# Substitutions in a minibinder against a DUF1707 protein

The target was a DUF1707 domain-containing protein from Streptosporangiaceae.

Target sequence: MHSHMRISDTDRDRACAILREHYAIGRLGDRELSTRLGAAQTAVTWGDLQALLHDMPPIPGMTLAPTMAPPPVPPPVVTHSHRPPTGYFPGAYNR

Starting binder sequence: PKKLKFKIEELLEDLSDKQKEEIEKLLNEAIEKLGLPTENLTISATPGKDPDGDKDFRRIAFELKSDGKTADALITIKDGKIKSYNFIDENQ

Predicted structure:
Amino acid sequence: MHSHMRISDTDRDRACAILREHYAIGRLGDRELSTRLGAAQTAVTWGDLQALLHDMPPIPGMTLAPTMAPPPVPPPVVTHSHRPPTGYFPGAYNR
Amino acid sequence: PKKLKFKIEELLEDLSDKQKEEIEKLLNEAIEKLGLPTENLTISATPGKDPDGDKDFRRIAFELKSDGKTADALITIKDGKIKSYNFIDENQ
């Protein structure tokens, strides 16, 4: 999880929609929703948005999963097949 | 506006006509108080659907969005009456 990665307006809008759903089903009071909606609008990173939802179970079909398709496990920075990801190796041009 | 009235009636079908009129008045108040342009205004509702909840207690969160501005109207209905409401300016 890349909690330091910056988010888009679409990501903020999705978090707000999720917060409203939790309010509607009774998990958040009016003040709590107001506070978290404001925080969502000033959020900059995934970690900021995740913190707003951390204490509530996910609603089916309403998660922070981005509409972009970043891999949850990006291709390893380790090279191209035969090297352990963490081992040092002088083959920087080894792909 | 006619678009607002149509959307609210569909989303709040199990409310009385008087309750719907009160909600429309509150949404219009929020629009004016928060300075939301009406030309491209969209309104969506998230009605509470707690099957184990008190039938006489309901929450509805309205999102009002226009030209980059977003606001919320939070409405609580208890015993067939609007118990409370709050307006939130999500952009400040």

All the structures and binding effects described here were computed, and none should be taken as an experimental result.

## The sheet facing the target's Tyr23 and Arg20

We began with p.Arg59Lys+p.Ile88Val, and this variant was predicted to bind less strongly than the starting binder, our reference for now. Arg59, on the binder's second strand, had lain against the target's Tyr23 and hydrogen-bonded to the backbone of both Tyr23 and Leu28. Ile88, on the fourth strand, had rested on the target's Ser34.

The variant could not be placed reliably on the target. Lysine keeps the charge but lacks arginine's broad, flat hydrogen-bonding group, and valine is a carbon shorter than isoleucine. Either difference might have mattered, and neither substitution was kept.

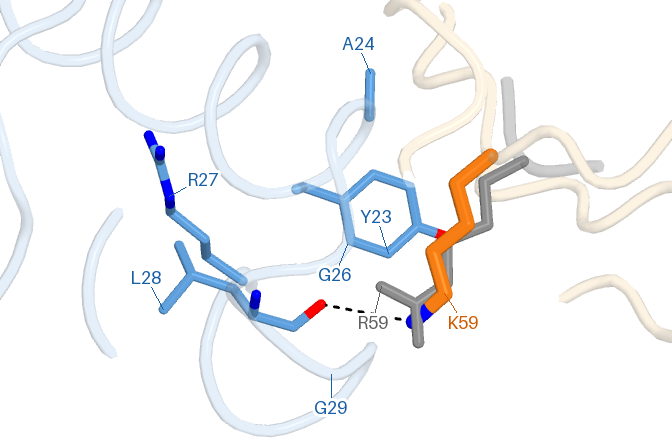
The binder's p.Arg59Lys near the target's Tyr23 and Leu28, with the old side chain in gray, the new one in orange and target residues in blue. These views use one predicted model apiece and draw its polar contacts as dashes; the text follows the consensus of the predictions, so the two can differ.

Introduced into the same binder, p.Lys65Asp+p.Asp72Pro+p.Leu74Met+p.Ser84Thr was a large setback for predicted binding. Look at what those binder residues had been doing. Lys65, on the second strand, had formed a salt bridge with the target's Asp13. On the third, Asp72 had paired with the target's Arg20, while Leu74 had nestled among its Tyr23, Asp30 and Leu33. Ser84, on the fourth, had only grazed the target's Asp30.

No trustworthy arrangement emerged, so we could only infer causes. Aspartate at 65 would face a like charge, and proline at 72 would remove a charge and fit poorly in a strand. The whole set was dropped.

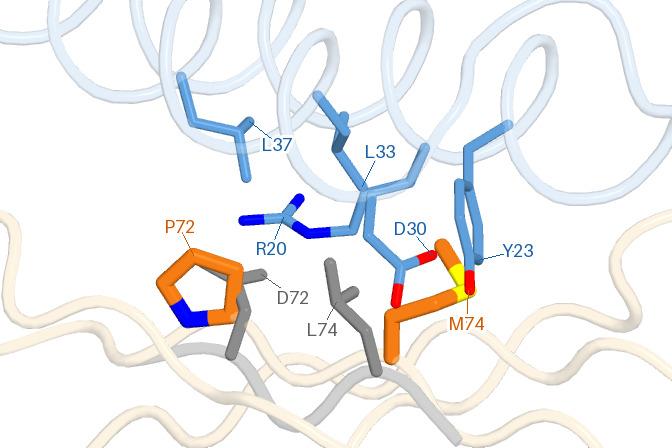
The substitutions p.Leu74Met+p.Asp72Pro, with the variant laid onto the earlier pose beside the target's Arg20, Tyr23, Asp30 and Leu33.

When p.Gly48Met+p.Glu90Ile was applied, computed binding went down sharply. The binder's Gly48, on the first strand, had just brushed the target's Ala24. Its Glu90, in a loop, had made a salt bridge to the target's Arg20 and a hydrogen bond to Gln41.

Again the binding mode became uncertain. Methionine may have needed room that glycine did not, and isoleucine could make none of glutamate's polar contacts. This step could not separate those explanations, and the reference stood.

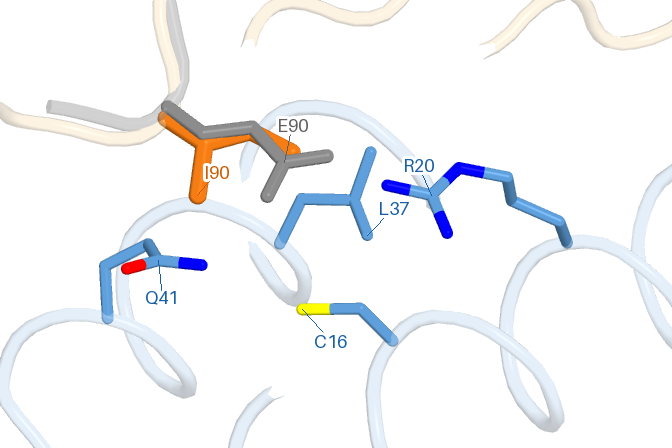
The substitution p.Glu90Ile, with the variant laid onto the earlier pose near the target's Arg20, Leu37 and Gln41.

Against the target, the p.Ala61Trp+p.Glu90Asn variant performed far worse in the predictions than the reference. The binder's Ala61, on the second strand, had sat snugly against the target's Arg20 and Tyr23. Putting the largest side chain where a methyl group already touches the target invites a clash, which was one plausible cause. Asparagine also removed the charge that Glu90 had offered the target's Arg20. With no dependable structure to inspect, we could not divide the blame, and both were discarded.

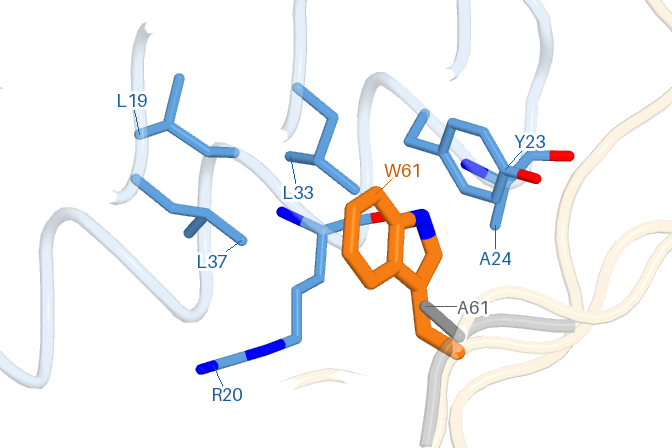
The substitution p.Ala61Trp, with the variant laid onto the earlier pose among the target's Arg20, Tyr23, Ala24 and Leu33.

The model suggested that p.Asp72Ser+p.Leu74Arg left affinity much lower than before, and it offered no convincing placement. On the binder's third strand, serine gave up the salt bridge to the target's Arg20. Arginine brought a long, charged side chain to where leucine had fitted against the target's Tyr23 and Leu33, a largely nonpolar setting.

Notice that positions 72 and 74 had now changed together twice, each time with a large predicted loss. That suggested the pair mattered, without saying which mattered more. We stayed with the starting binder.

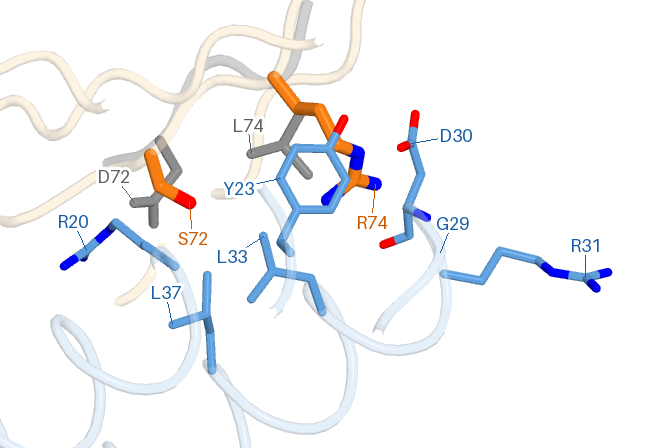
The substitutions p.Leu74Arg+p.Asp72Ser, with the variant laid onto the earlier pose beside the target's Arg20, Tyr23, Asp30 and Leu33.

## Around the target's Asp13, Arg20 and Gln41

In the next step, the p.Thr70Lys variant seemed, by computation, to bind about as strongly as the reference. Thr70, on the binder's third strand, had made only glancing contact with the target's Arg20. Lysine reached the target's Asp13 and formed a salt bridge, but the binder's Lys65 lost its own bridge to that same residue. Apparently one lysine had simply taken over from the other, and the substitution was not adopted.

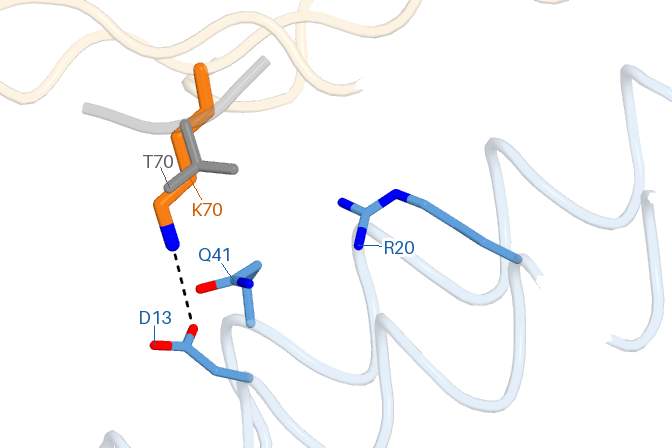
The substitution p.Thr70Lys, shown with the target's Asp13, Arg20 and Gln41.

Introduced on its own, p.Glu63Asp was a setback for modelled binding. Glu63, on the binder's second strand, had lain along the target's Arg20 and formed a salt bridge with it. Aspartate carries the same charge on a side chain one carbon shorter, yet the variant had no well-defined position on the target. Perhaps, in this particular binder, the extra reach was useful. Glutamate stayed.

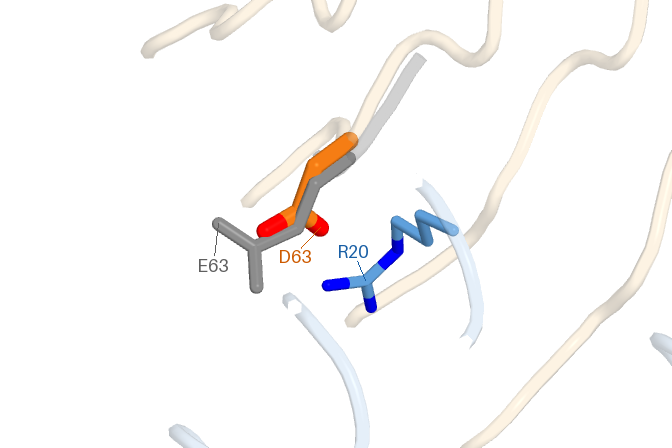
The substitution p.Glu63Asp beside the target's Arg20.

With p.Glu90Leu applied, predicted binding went up. This binder loop residue gave up its salt bridge to the target's Arg20 and its hydrogen bond to Gln41, and instead settled against the target's Leu37 and Gln41. The binder shifted, and its Arg59 lost the hydrogen bond to the target's Tyr23 backbone.

Why might that trade have paid? The target's Arg20 had other acidic partners in the starting design, while leucine could cover nonpolar surface on Leu37. Remember, though, that isoleucine and asparagine here had belonged to variants predicted to be far weaker. Each had come with another substitution, so either that companion or the side chain's own shape and polarity could have been responsible. The leucine variant became the reference.

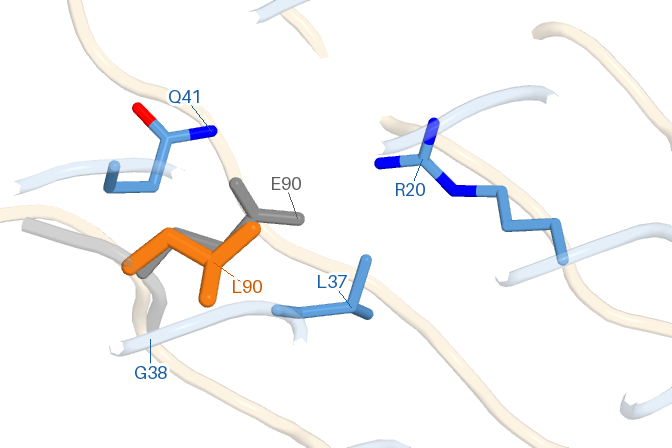
The substitution p.Glu90Leu near the target's Arg20, Leu37 and Gln41, with the old binder laid onto the new pose.

## The fourth strand and outlying positions

Against the target, p.Phe6Arg+p.Glu10Ala+p.Pro47Ile+p.Ser84Lys was predicted to perform better than that reference. Positions 6 and 10, in the binder's first helix, had no persistent target contact before or after. Position 47, on the first strand, skimmed the target's Ala24 as either proline or isoleucine.

The visible difference was at the binder's position 84, where serine had scarcely reached the target's Asp30 and the longer, positive lysine formed a salt bridge with it. The binder moved again, and its Arg59 recovered the bond to the target's Tyr23 backbone. The new charge pair was an attractive explanation, but nothing isolated it. All four substitutions were carried forward.

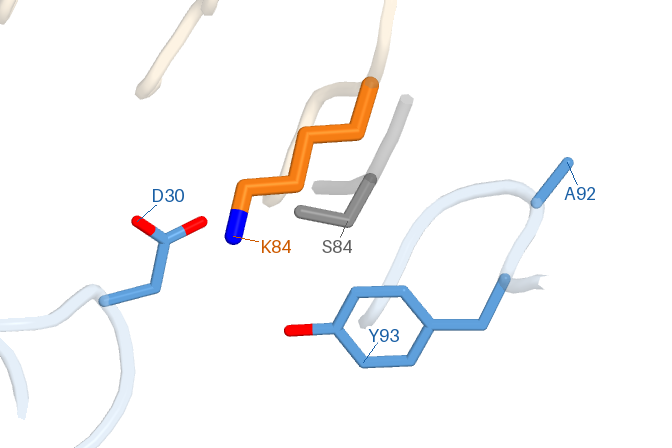
The substitution p.Ser84Lys, shown with the target's Asp30, Ala92 and Tyr93.

The model suggested that p.Tyr85His+p.Phe87Ile left affinity about where it was. Both positions lay on the binder's fourth strand, and neither held a lasting contact with the target in either version. Side chains along a strand alternate between faces, so these probably pointed away from the side used by the binder's Lys84, Asn86 and Ile88. The reference was unchanged.

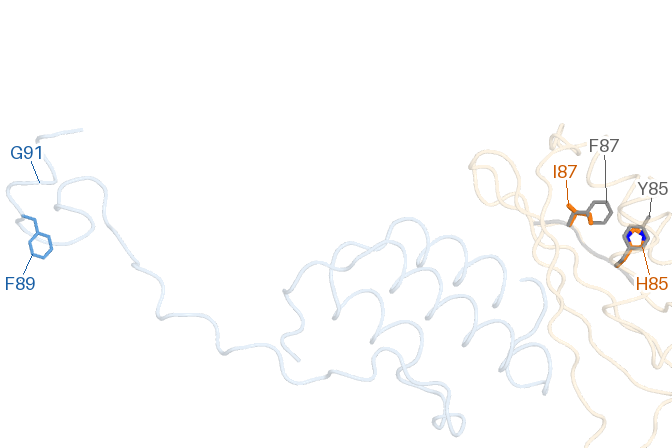
The substitutions p.Tyr85His+p.Phe87Ile, shown with the target's Phe89 and Gly91.

Next came p.Lys7Met+p.Thr70Lys, and in the predictions this variant seemed to bind more strongly than the reference. Position 7, in the binder's first helix, stayed out of regular contact. Thr70 had by now been lightly touching the target's Gln41, and lysine once more formed a salt bridge with the target's Asp13, this time as the pose shifted.

You will recall that p.Thr70Lys alone had been predicted to be neutral. The binder had changed since then, and methionine came along too, so the gain could not be assigned to lysine alone. Both substitutions entered the reference.

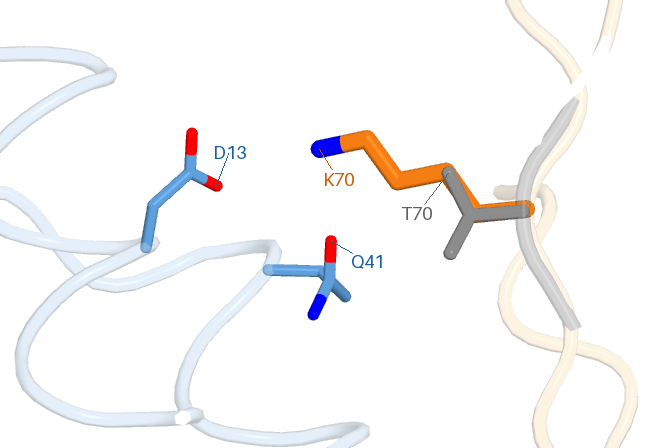
The substitution p.Thr70Lys near the target's Asp13 and Gln41, with the old binder laid onto the new pose.

Introduced into this binder, p.Pro51Glu+p.Lys65Met was a setback for computed binding. Pro51, in a binder loop, had leaned on the target's Ile25, and glutamate did not maintain that contact. At the binder's position 65, lysine no longer had a stable target partner, and methionine found none either. Losing the fit between the proline ring and a nonpolar side chain seemed the simpler explanation, although the lost positive charge could have contributed. Neither was retained.

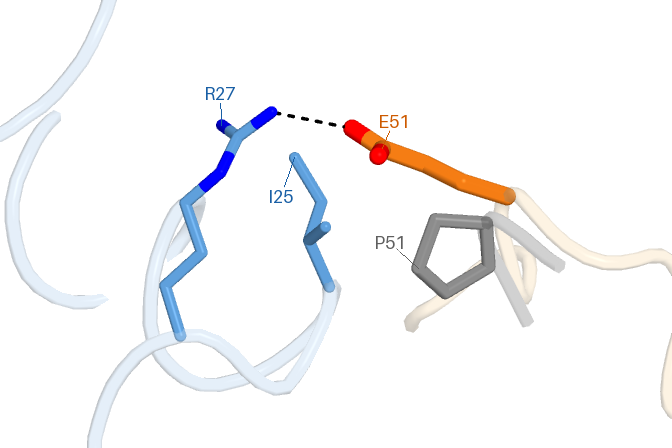
The substitution p.Pro51Glu near the target's Ile25 and Arg27, with the old binder laid onto the new pose.

When p.Ile60Val+p.Ile88Phe was applied, predicted binding stayed essentially flat. Position 60, on the binder's second strand, remained in marginal contact with the target's Tyr23. At 88, phenylalanine kept the contact with the target's Ser34 and extended to Leu37, with some movement of the binder. Covering more of the target had brought no net predicted benefit, and the contacts did not tell us why. We kept both isoleucines.

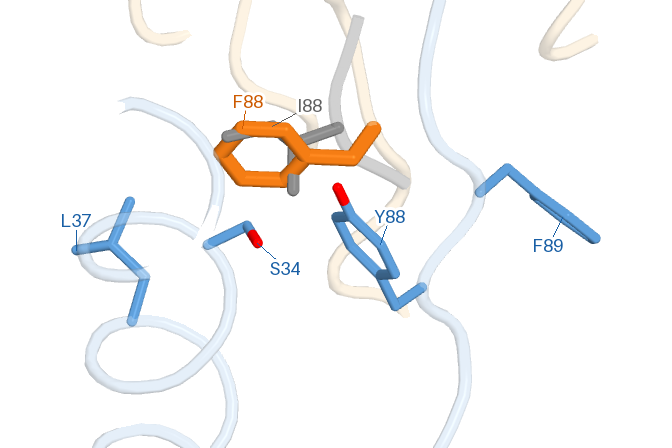
The substitution p.Ile88Phe near the target's Ser34 and Leu37, with the old binder laid onto the new pose.

## The first and second strands

Against the target, the p.Glu63Asp+p.Lys65Arg variant performed better in the model than the reference. The pose adjusted, and the binder's Asp63 both lay against the target's Arg20 and formed a salt bridge with it, as glutamate had. Where Lys65 had been unengaged, Arg65 formed a salt bridge with the target's Asp13, though it also came close to the like-charged Arg20.

Aspartate alone had lowered predicted binding in the starting design, so its effect seemed to depend on its surroundings. Here it may have helped offset the neighboring positive charges. The pair was adopted together, with neither proven responsible.

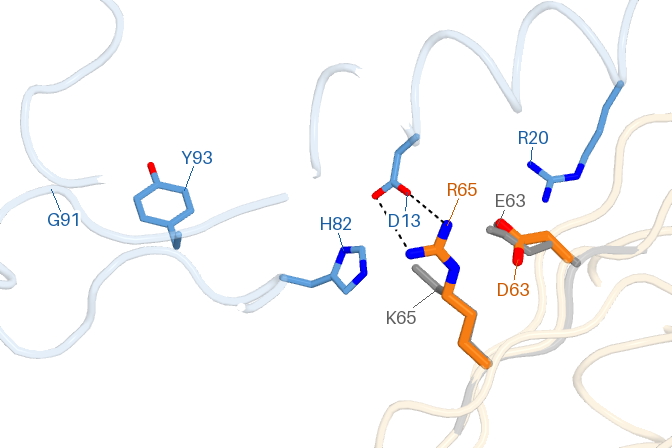
The substitutions p.Lys65Arg+p.Glu63Asp, shown with the target's Asp13 and Arg20.

The model suggested that p.Thr42Glu left affinity roughly unchanged. Neither threonine nor glutamate at this position on the binder's first strand kept any regular contact with the target. The pose moved, but the added charge apparently had no partner to attract or repel, and it was not carried forward.

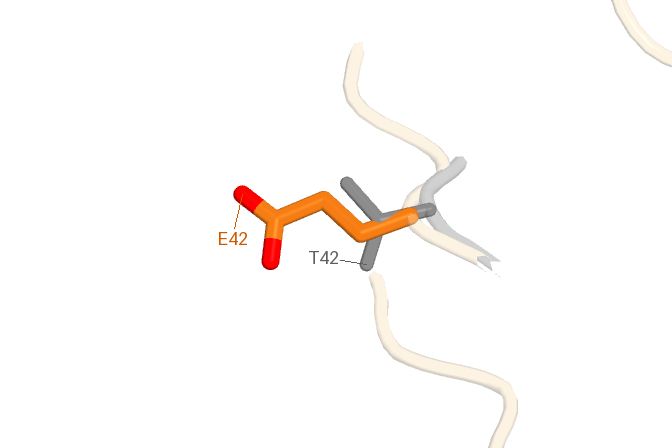
The substitution p.Thr42Glu, with no target residue close enough to be drawn.

The p.Asp63Ser variant was predicted to bind less strongly than the reference. The binder's Asp63 had supplied close contact and an opposite charge to the target's Arg20, whereas serine only brushed it, and the binder shifted. Because this substitution came alone, it gave good reason to infer that an acidic side chain was useful here. Aspartate stayed.

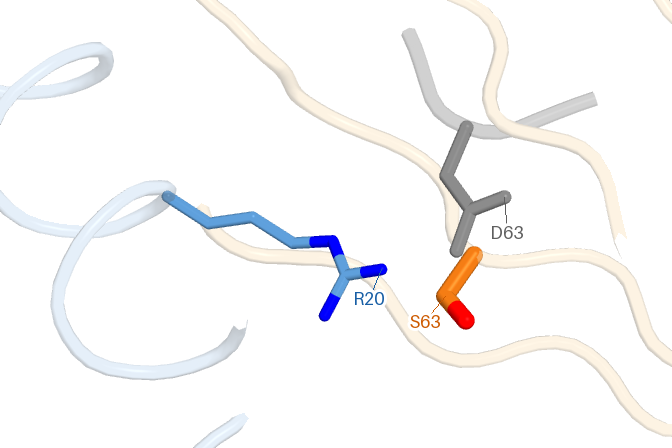
The substitution p.Asp63Ser beside the target's Arg20.

## The interface as a whole

The best design was therefore the reference established by p.Glu63Asp+p.Lys65Arg, which also carried p.Phe6Arg+p.Lys7Met+p.Glu10Ala+p.Pro47Ile+p.Thr70Lys+p.Ser84Lys+p.Glu90Leu. It was predicted to bind far better than the starting binder, and its interface was modelled with confidence.

Final binder sequence: PKKLKRMIEALLEDLSDKQKEEIEKLLNEAIEKLGLPTENLTISATIGKDPDGDKDFRRIAFDLRSDGKKADALITIKDGKIKKYNFIDLNQ

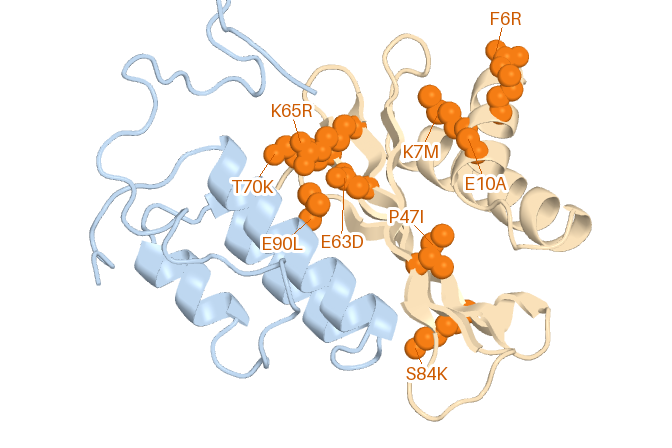
The whole final complex, with the target in pale blue, the binder in pale orange and the side chains that differ from the start as orange spheres.

So what did the predictions favor? Around the target's Arg20, they favored acidic binder residues at 63 and 72, with small Ala61 and Thr46 alongside. Around its Tyr23, they favored keeping the binder's Leu74 for nonpolar contact and Arg59 for hydrogen bonds to the target backbone.

The target's acidic residues were met by positive binder side chains: Arg65 at Asp13, and Lys84 at Asp30, which also accepted a hydrogen bond from the binder's Asn86. The binder's Lys70 ended up hydrogen-bonded to the target's Gln41. Along the target's Ser34, Leu37 and Gln41, the predictions favored nonpolar binder residues, Ile88 and especially Leu90, whose benefit was shown on its own.

The clearest thing to avoid was serine in place of the acid at 63. Bulk at 48 or 61, replacing the residues at 72 and 74, lysine at 59 and loss of Pro51 also accompanied weaker predicted binding, though always alongside other substitutions. Even keeping the charge did not always suffice: aspartate at 63 was disfavored in the starting binder and became part of the best one only in different company.